Interviewer: The target is ribosomal RNA large subunit methyltransferase H: MLKINIITVGKVKEQYINDGIKEFSKRLSKYVSLKIVELAEEADNATSVDIESNRILAYLEKTKGYTILLDLKGKELDSVELSNKISKLTINYSEISFLIGGSKGINNMVREKCDYSLCFSKFTFPHQLFRLILLEQIYRSICIINNIKYHK

The starting nanobody, numbered sequentially along its chain, is: EVQLVESGGGVVQPGGSLRLSCAASGFTISDYNVYWYRQAAGIERELIASISKRGSTFYVDSVKGRFTISRDNSENTMYLQMNSLRAEDTGLYYCTAFKLDEDSPYIVGTYYWGQGTLVTVSS

Modelled complex:
């Protein structure tokens, strides 16, 4: 079974977002082994990006497989293209990690460790809402791959 | 008591070399990722190099090719070899260690910081 890690910085505080995350996690659990990881957020200061990035890097060393960074400067894919990328990745990888950096960003150590940079949209989203959007798009990709009616 | 102690700082001429050491006590360095930071006067502390517990290294562009980070787990110590030193390398050098301690849903981990060792590059 494909393992998917969602690696994030900070907590989701809004209940409606948590409820949405629970729903897509439940749907995904039929097809993938999903793990959502929340790394601690730092107060904004001179070293906070490096401290948060070091947490990310230490966690990535526990993971295997392919790591996709969510980044506004990444490559834009539509839902069918994303599903095709995931499908092709499963030929050589049993584990895929999606990384959402902190609200203050990430450092170059993290960028160099990631295999691919993906941009969902040039719009700015609340960080917590973006986590839900990511889960929905992963679920949509799984539906396309498995010929489940969801994507139209 | 848990400590990281840096040593090996000093005064050196441009083009010279220094080797910094970071000795760990009270914990086993092999379980930790280790980082070097530097702080020049009036400037924010910056991360310059790292080595993971598995040996993977990273360097910022300004030190790449000149600095080498390494670890000796048997001595519970890590090192920063600094070659071709420049005036802009002058600063206080800090060693840090970081470990994820658990598989909890909210991960803080453990950070240790040293007190720093001063490197001065002057003609």

Designer: All structures here are modeled, and every effect on binding is a prediction, not a measurement.

Interviewer: What happens with Y35R and Y111Q in the binder?

Designer: Predicted affinity falls sharply. In the starting design, Y35 rests against the target's N54 and M109, while Y111, in CDR3, lies on the target's I51 and hydrogen-bonds to its backbone and to N54. The variant has no reliable bound model. This helical surface may prefer rings to flexible polar chains, but neither substitution can be blamed individually.

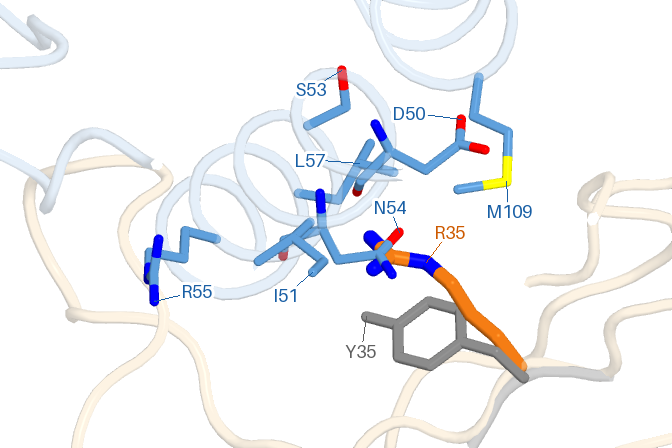
Y35R, overlaid on the earlier pose near the target's N54 and M109, with the old side chain gray, the new one orange and target residues blue. Here and below, any dashes link polar atoms that lie close in one sampled model; the text follows the consensus of the predictions, so the two can differ.

Interviewer: And Y106L, in CDR3?

Designer: That is computed to be strongly unfavorable, so the starting design remains the template. The tyrosine spreads over the target's K11, E38 and A40 and hydrogen-bonds to the backbone of E41. Leucine has neither ring nor hydroxyl, but without a dependable pose, I cannot say whether those losses or its own shape are responsible.

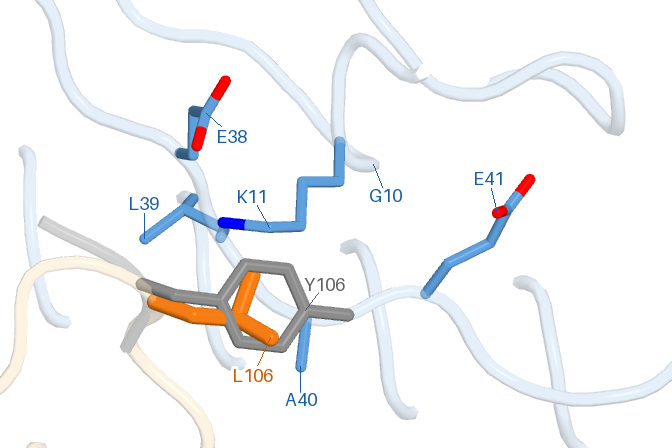
Y106L beside the target's K11, E38, A40 and E41.

Interviewer: What about F58R, in CDR2?

Designer: Predicted affinity rises, and this variant becomes the template. Phenylalanine touches the target's N108, M109 and E112. Arginine keeps M109 and lies against K113, perhaps using its long hydrocarbon stem despite the like charges. Elsewhere, the binder's K64 gains a salt bridge to the target's E112, and its L47 backbone bonds to the target's D50. Those gains may outweigh the hydrogen bonds lost by the binder's S52 and Y106.

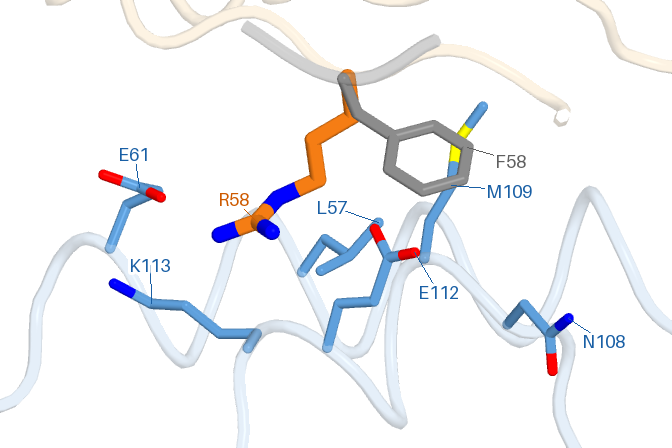
F58R among the target's N108, M109, E112 and K113.

Interviewer: How does R58L compare?

Designer: Predicted affinity holds steady, and the template keeps arginine. Leucine also meets the target's M109 and K113, adds L57 and removes the close pairing of positive charges. That suggests packing matters more here than carrying a charge.

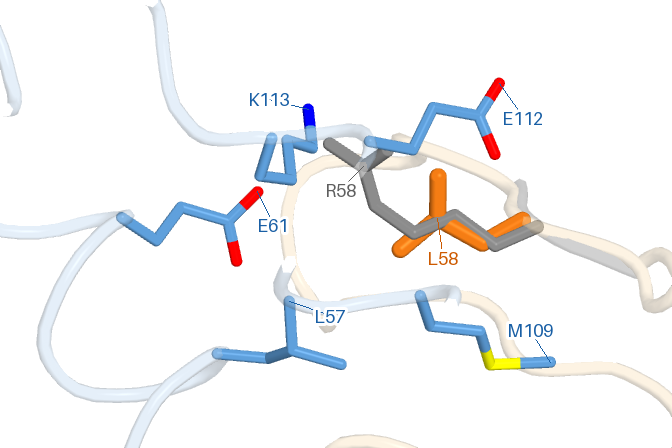
R58L near the target's L57, M109 and K113.

Interviewer: Suppose N33M in CDR1 comes with D103E in CDR3.

Designer: The pair is computed to be unfavorable. N33 only grazes the target's A58, whereas methionine sits against L57, A58 and E61. D103 brushes the target's K35 and K62, and glutamate finds no lasting partner, although the binder's neighboring E102 gains a salt bridge to that K62. The contacts do not explain the decline.

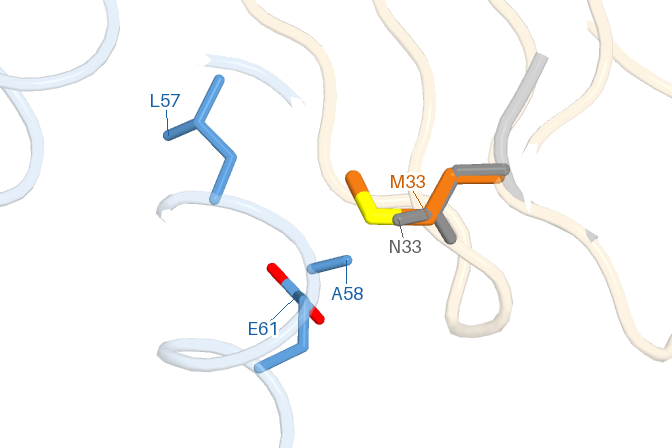
N33M facing the target's L57, A58 and E61.

Interviewer: What do F98Y and Y106L do together in CDR3?

Designer: Predicted affinity falls steeply. In the template, F98 lies on the target's R55 and A58, and Y106 covers the target's K11, E38 and A40. The variant cannot be placed with confidence. Since Y106L is damaging alone, this says little about F98Y.

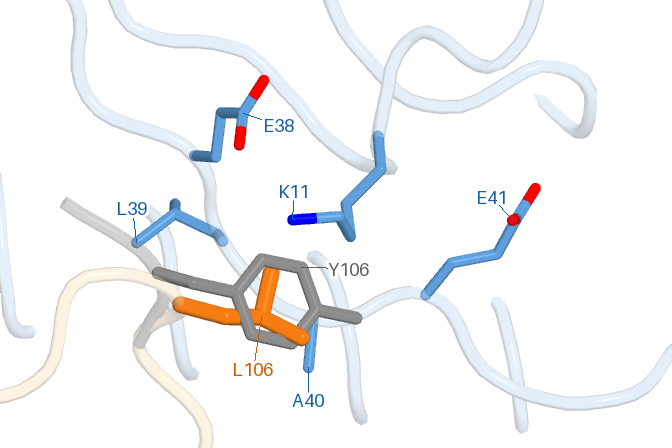
Y106L with the target's K11, E38 and A40.

Interviewer: And R58H with Y106F?

Designer: This combination is computed to be highly unfavorable. It replaces the arginine lying along the target's M109 and K113, and removes the hydroxyl from the ring beside the target's E38 and A40. No trustworthy pose emerges, and either substitution, or both, could be responsible.

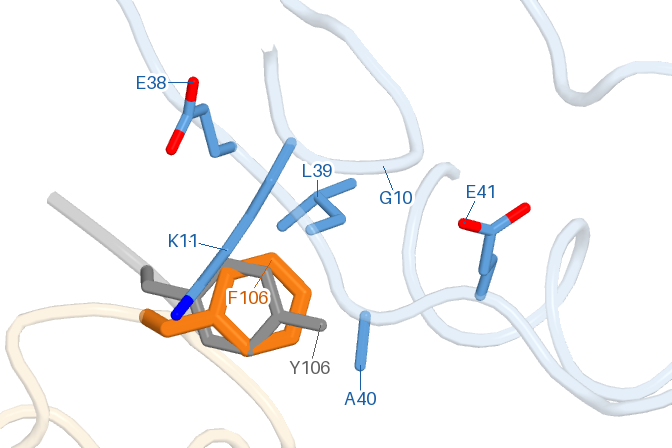
Y106F near the target's K11, E38, A40 and E41.

Interviewer: What does V108S do in CDR3?

Designer: It is computed to be favorable and joins R58 in the template. Valine rests on the target's A40 and bonds through its backbone to R55, while serine only skims both. However, the binder's Y106 now reaches the target's G10 and L39 and regains its hydrogen bond to the E41 backbone. A smaller residue may let the loop settle differently in this template.

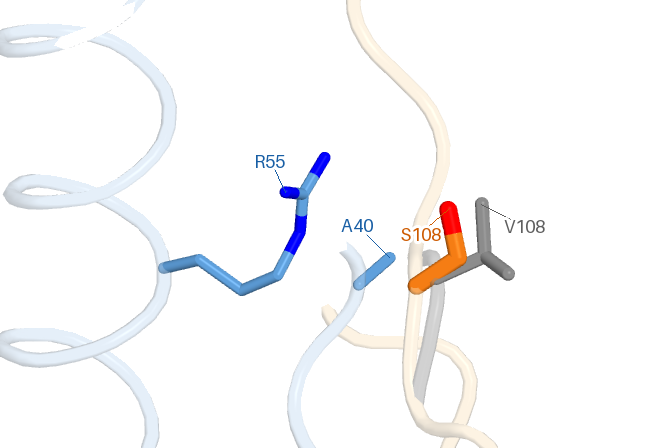
V108S beside the target's A40 and R55.

Interviewer: How about E102D, in the same loop?

Designer: There is no real change in predicted affinity, so E102 stays. Glutamate both leans on the target's K62 and forms a salt bridge with it. The shorter aspartate keeps only the bridge, which suggests the extra packing contributes little.

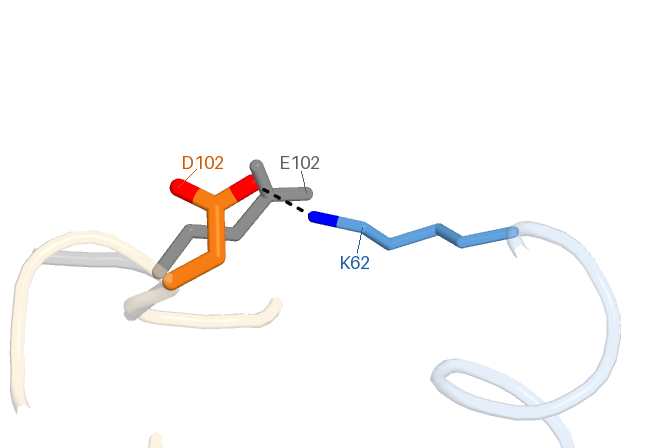
E102D opposite the target's K62.

Interviewer: Back in CDR2, what about R58V?

Designer: Predicted affinity falls a long way. Arginine in this template spans the target's L57, M109 and K113, but valine touches only M109. The binder's Y37 also loses the target's T47, and new contacts from the binder's S56 and Y111 do not compensate. Since leucine is tolerated, the likely problem is valine's short, branched shape, not its lack of charge.

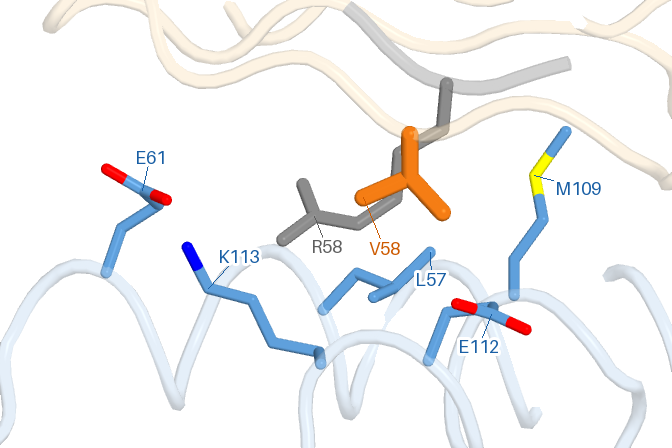
R58V among the target's L57, M109 and K113.

Interviewer: And R54L with S56E, also in CDR2?

Designer: Together they are computed to be neutral, and the template stands. The binder's R54 hydrogen-bonds to the backbone of the target's E61, which leucine scarcely reaches. Where S56 makes little contact, glutamate forms a salt bridge with the target's K113 but also approaches the negative E61. The binder's N33 gains a hydrogen bond to that E61, while its R58 leaves the target's L57. Gains and losses plausibly cancel.

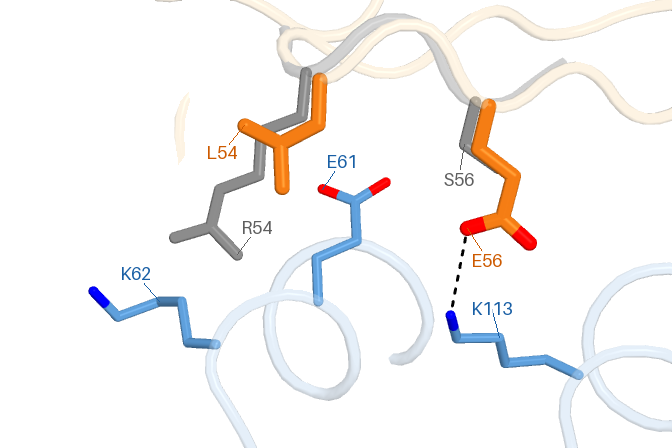
S56E and R54L near the target's E61, K62 and K113.

Interviewer: What happens with Y35H in CDR1 and F98Y in CDR3?

Designer: Predicted affinity rises, and both enter the template. Histidine stays against the target's N54 and adds a hydrogen bond, which suits an amide partner. Y98 preserves phenylalanine's packing on the target's R55 and A58, and the binder's S108 backbone now bonds to R55. The added hydrogen bonds may explain the gain, but neither substitution can take sole credit.

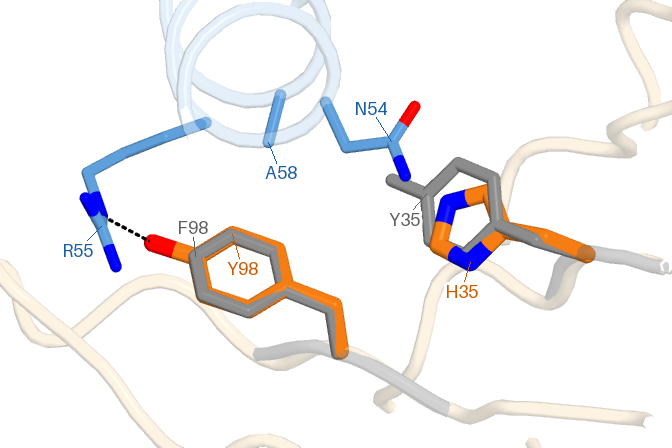
F98Y and Y35H along the target's N54, R55 and A58.

Interviewer: What if S108V puts the valine back?

Designer: Predicted affinity hardly moves, and serine stays. Valine keeps the backbone bond to the target's R55 and restores contact with A40. The binder's R54, P105 and I107 gain contacts, while its E102 and Y106 lose some packing. Serine's earlier advantage therefore seems to depend on the surrounding sequence.

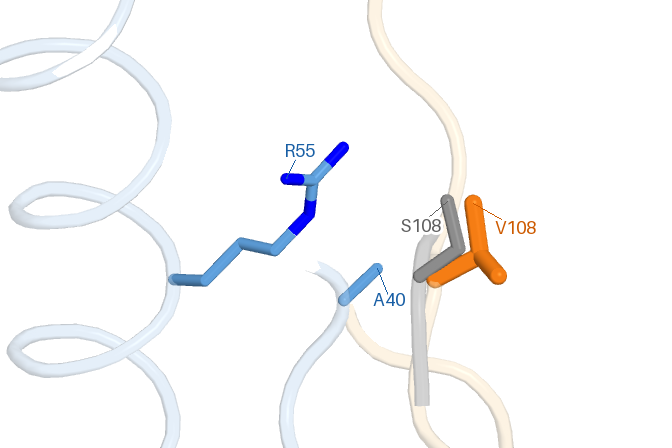
S108V next to the target's A40 and R55.

Interviewer: And Y106V?

Designer: It is computed to be about neutral, and the template retains tyrosine. Valine touches only the target's A40, giving up G10, K11, E38, L39 and the bond to the E41 backbone. The binder's S108 and Y111 also lose hydrogen bonds. The contacts do not explain this tolerance, but the ring appears dispensable in this template.

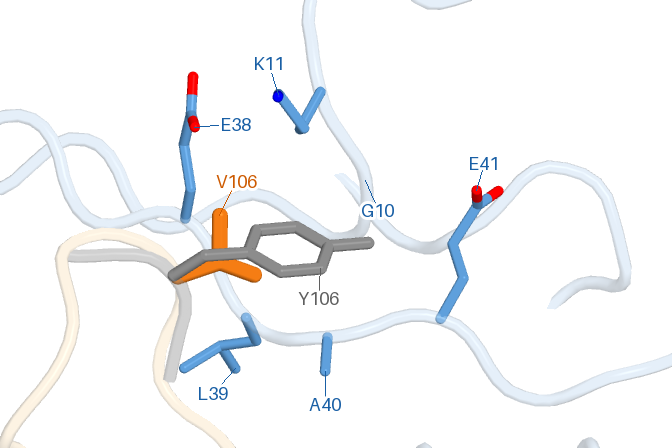
Y106V beside the target's G10, K11 and E38 through E41.

Interviewer: How does H35Y with Y106L fare?

Designer: Predicted affinity falls heavily. Y35 still touches the target's N54 but lacks histidine's hydrogen bond, and L106 keeps only the target's E38 and A40. The binder's S108 and Y111 lose the same bonds as with Y106V, so those losses alone cannot account for it. Leucine is a suspect, given its earlier showing, but H35Y may contribute.

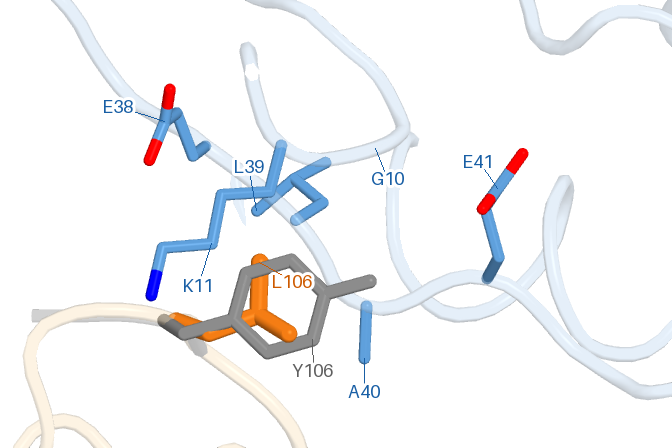
Y106L alongside the target's G10, K11 and E38 through E41.

Interviewer: Which design comes out best overall?

Designer: The one carrying Y35H, F58R, F98Y and V108S, with a confidently modeled interface and predicted affinity far above the start: EVQLVESGGGVVQPGGSLRLSCAASGFTISDYNVHWYRQAAGIERELIASISKRGSTRYVDSVKGRFTISRDNSENTMYLQMNSLRAEDTGLYYCTAYKLDEDSPYISGTYYWGQGTLVTVSS

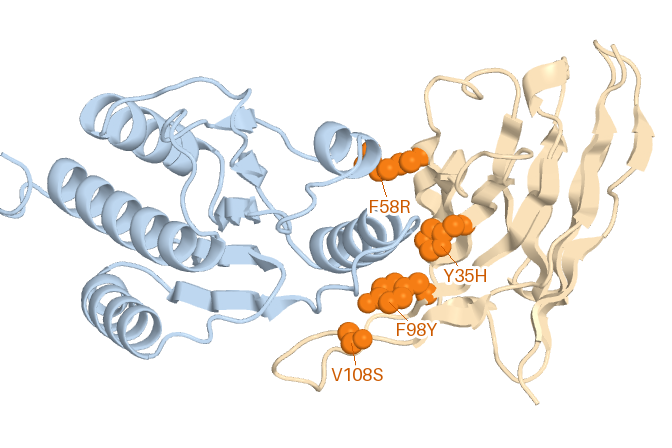
The whole final complex, with the target pale blue, the binder pale orange and side chains that differ from the start as orange spheres.

Interviewer: What does this target want from a binder?

Designer: The predictions favor covering the target's helix from D50 to K62. The binder's H35, Y37 and Y111 offer polar rings that hydrogen-bond to the target's N54. An aromatic residue at binder position 98 and leucine at 100 pack around the target's A58, and either acid at 102 pairs with the target's K62.

On one side of that helix, the binder's I107 bonds backbone to backbone with the target's E38 and A40, though no variant probes it. Nearby, binder position 106 accepts tyrosine or valine, and serine at 108 matches or beats valine. On the other side, the models favor arginine or leucine at binder position 58, reaching both M109 and K113 of the target.

The predictions argue against valine at 58 and leucine at 106. They also disfavor Y35R with Y111Q, N33M with D103E, and R58H with Y106F, although those warnings apply only to the pairs.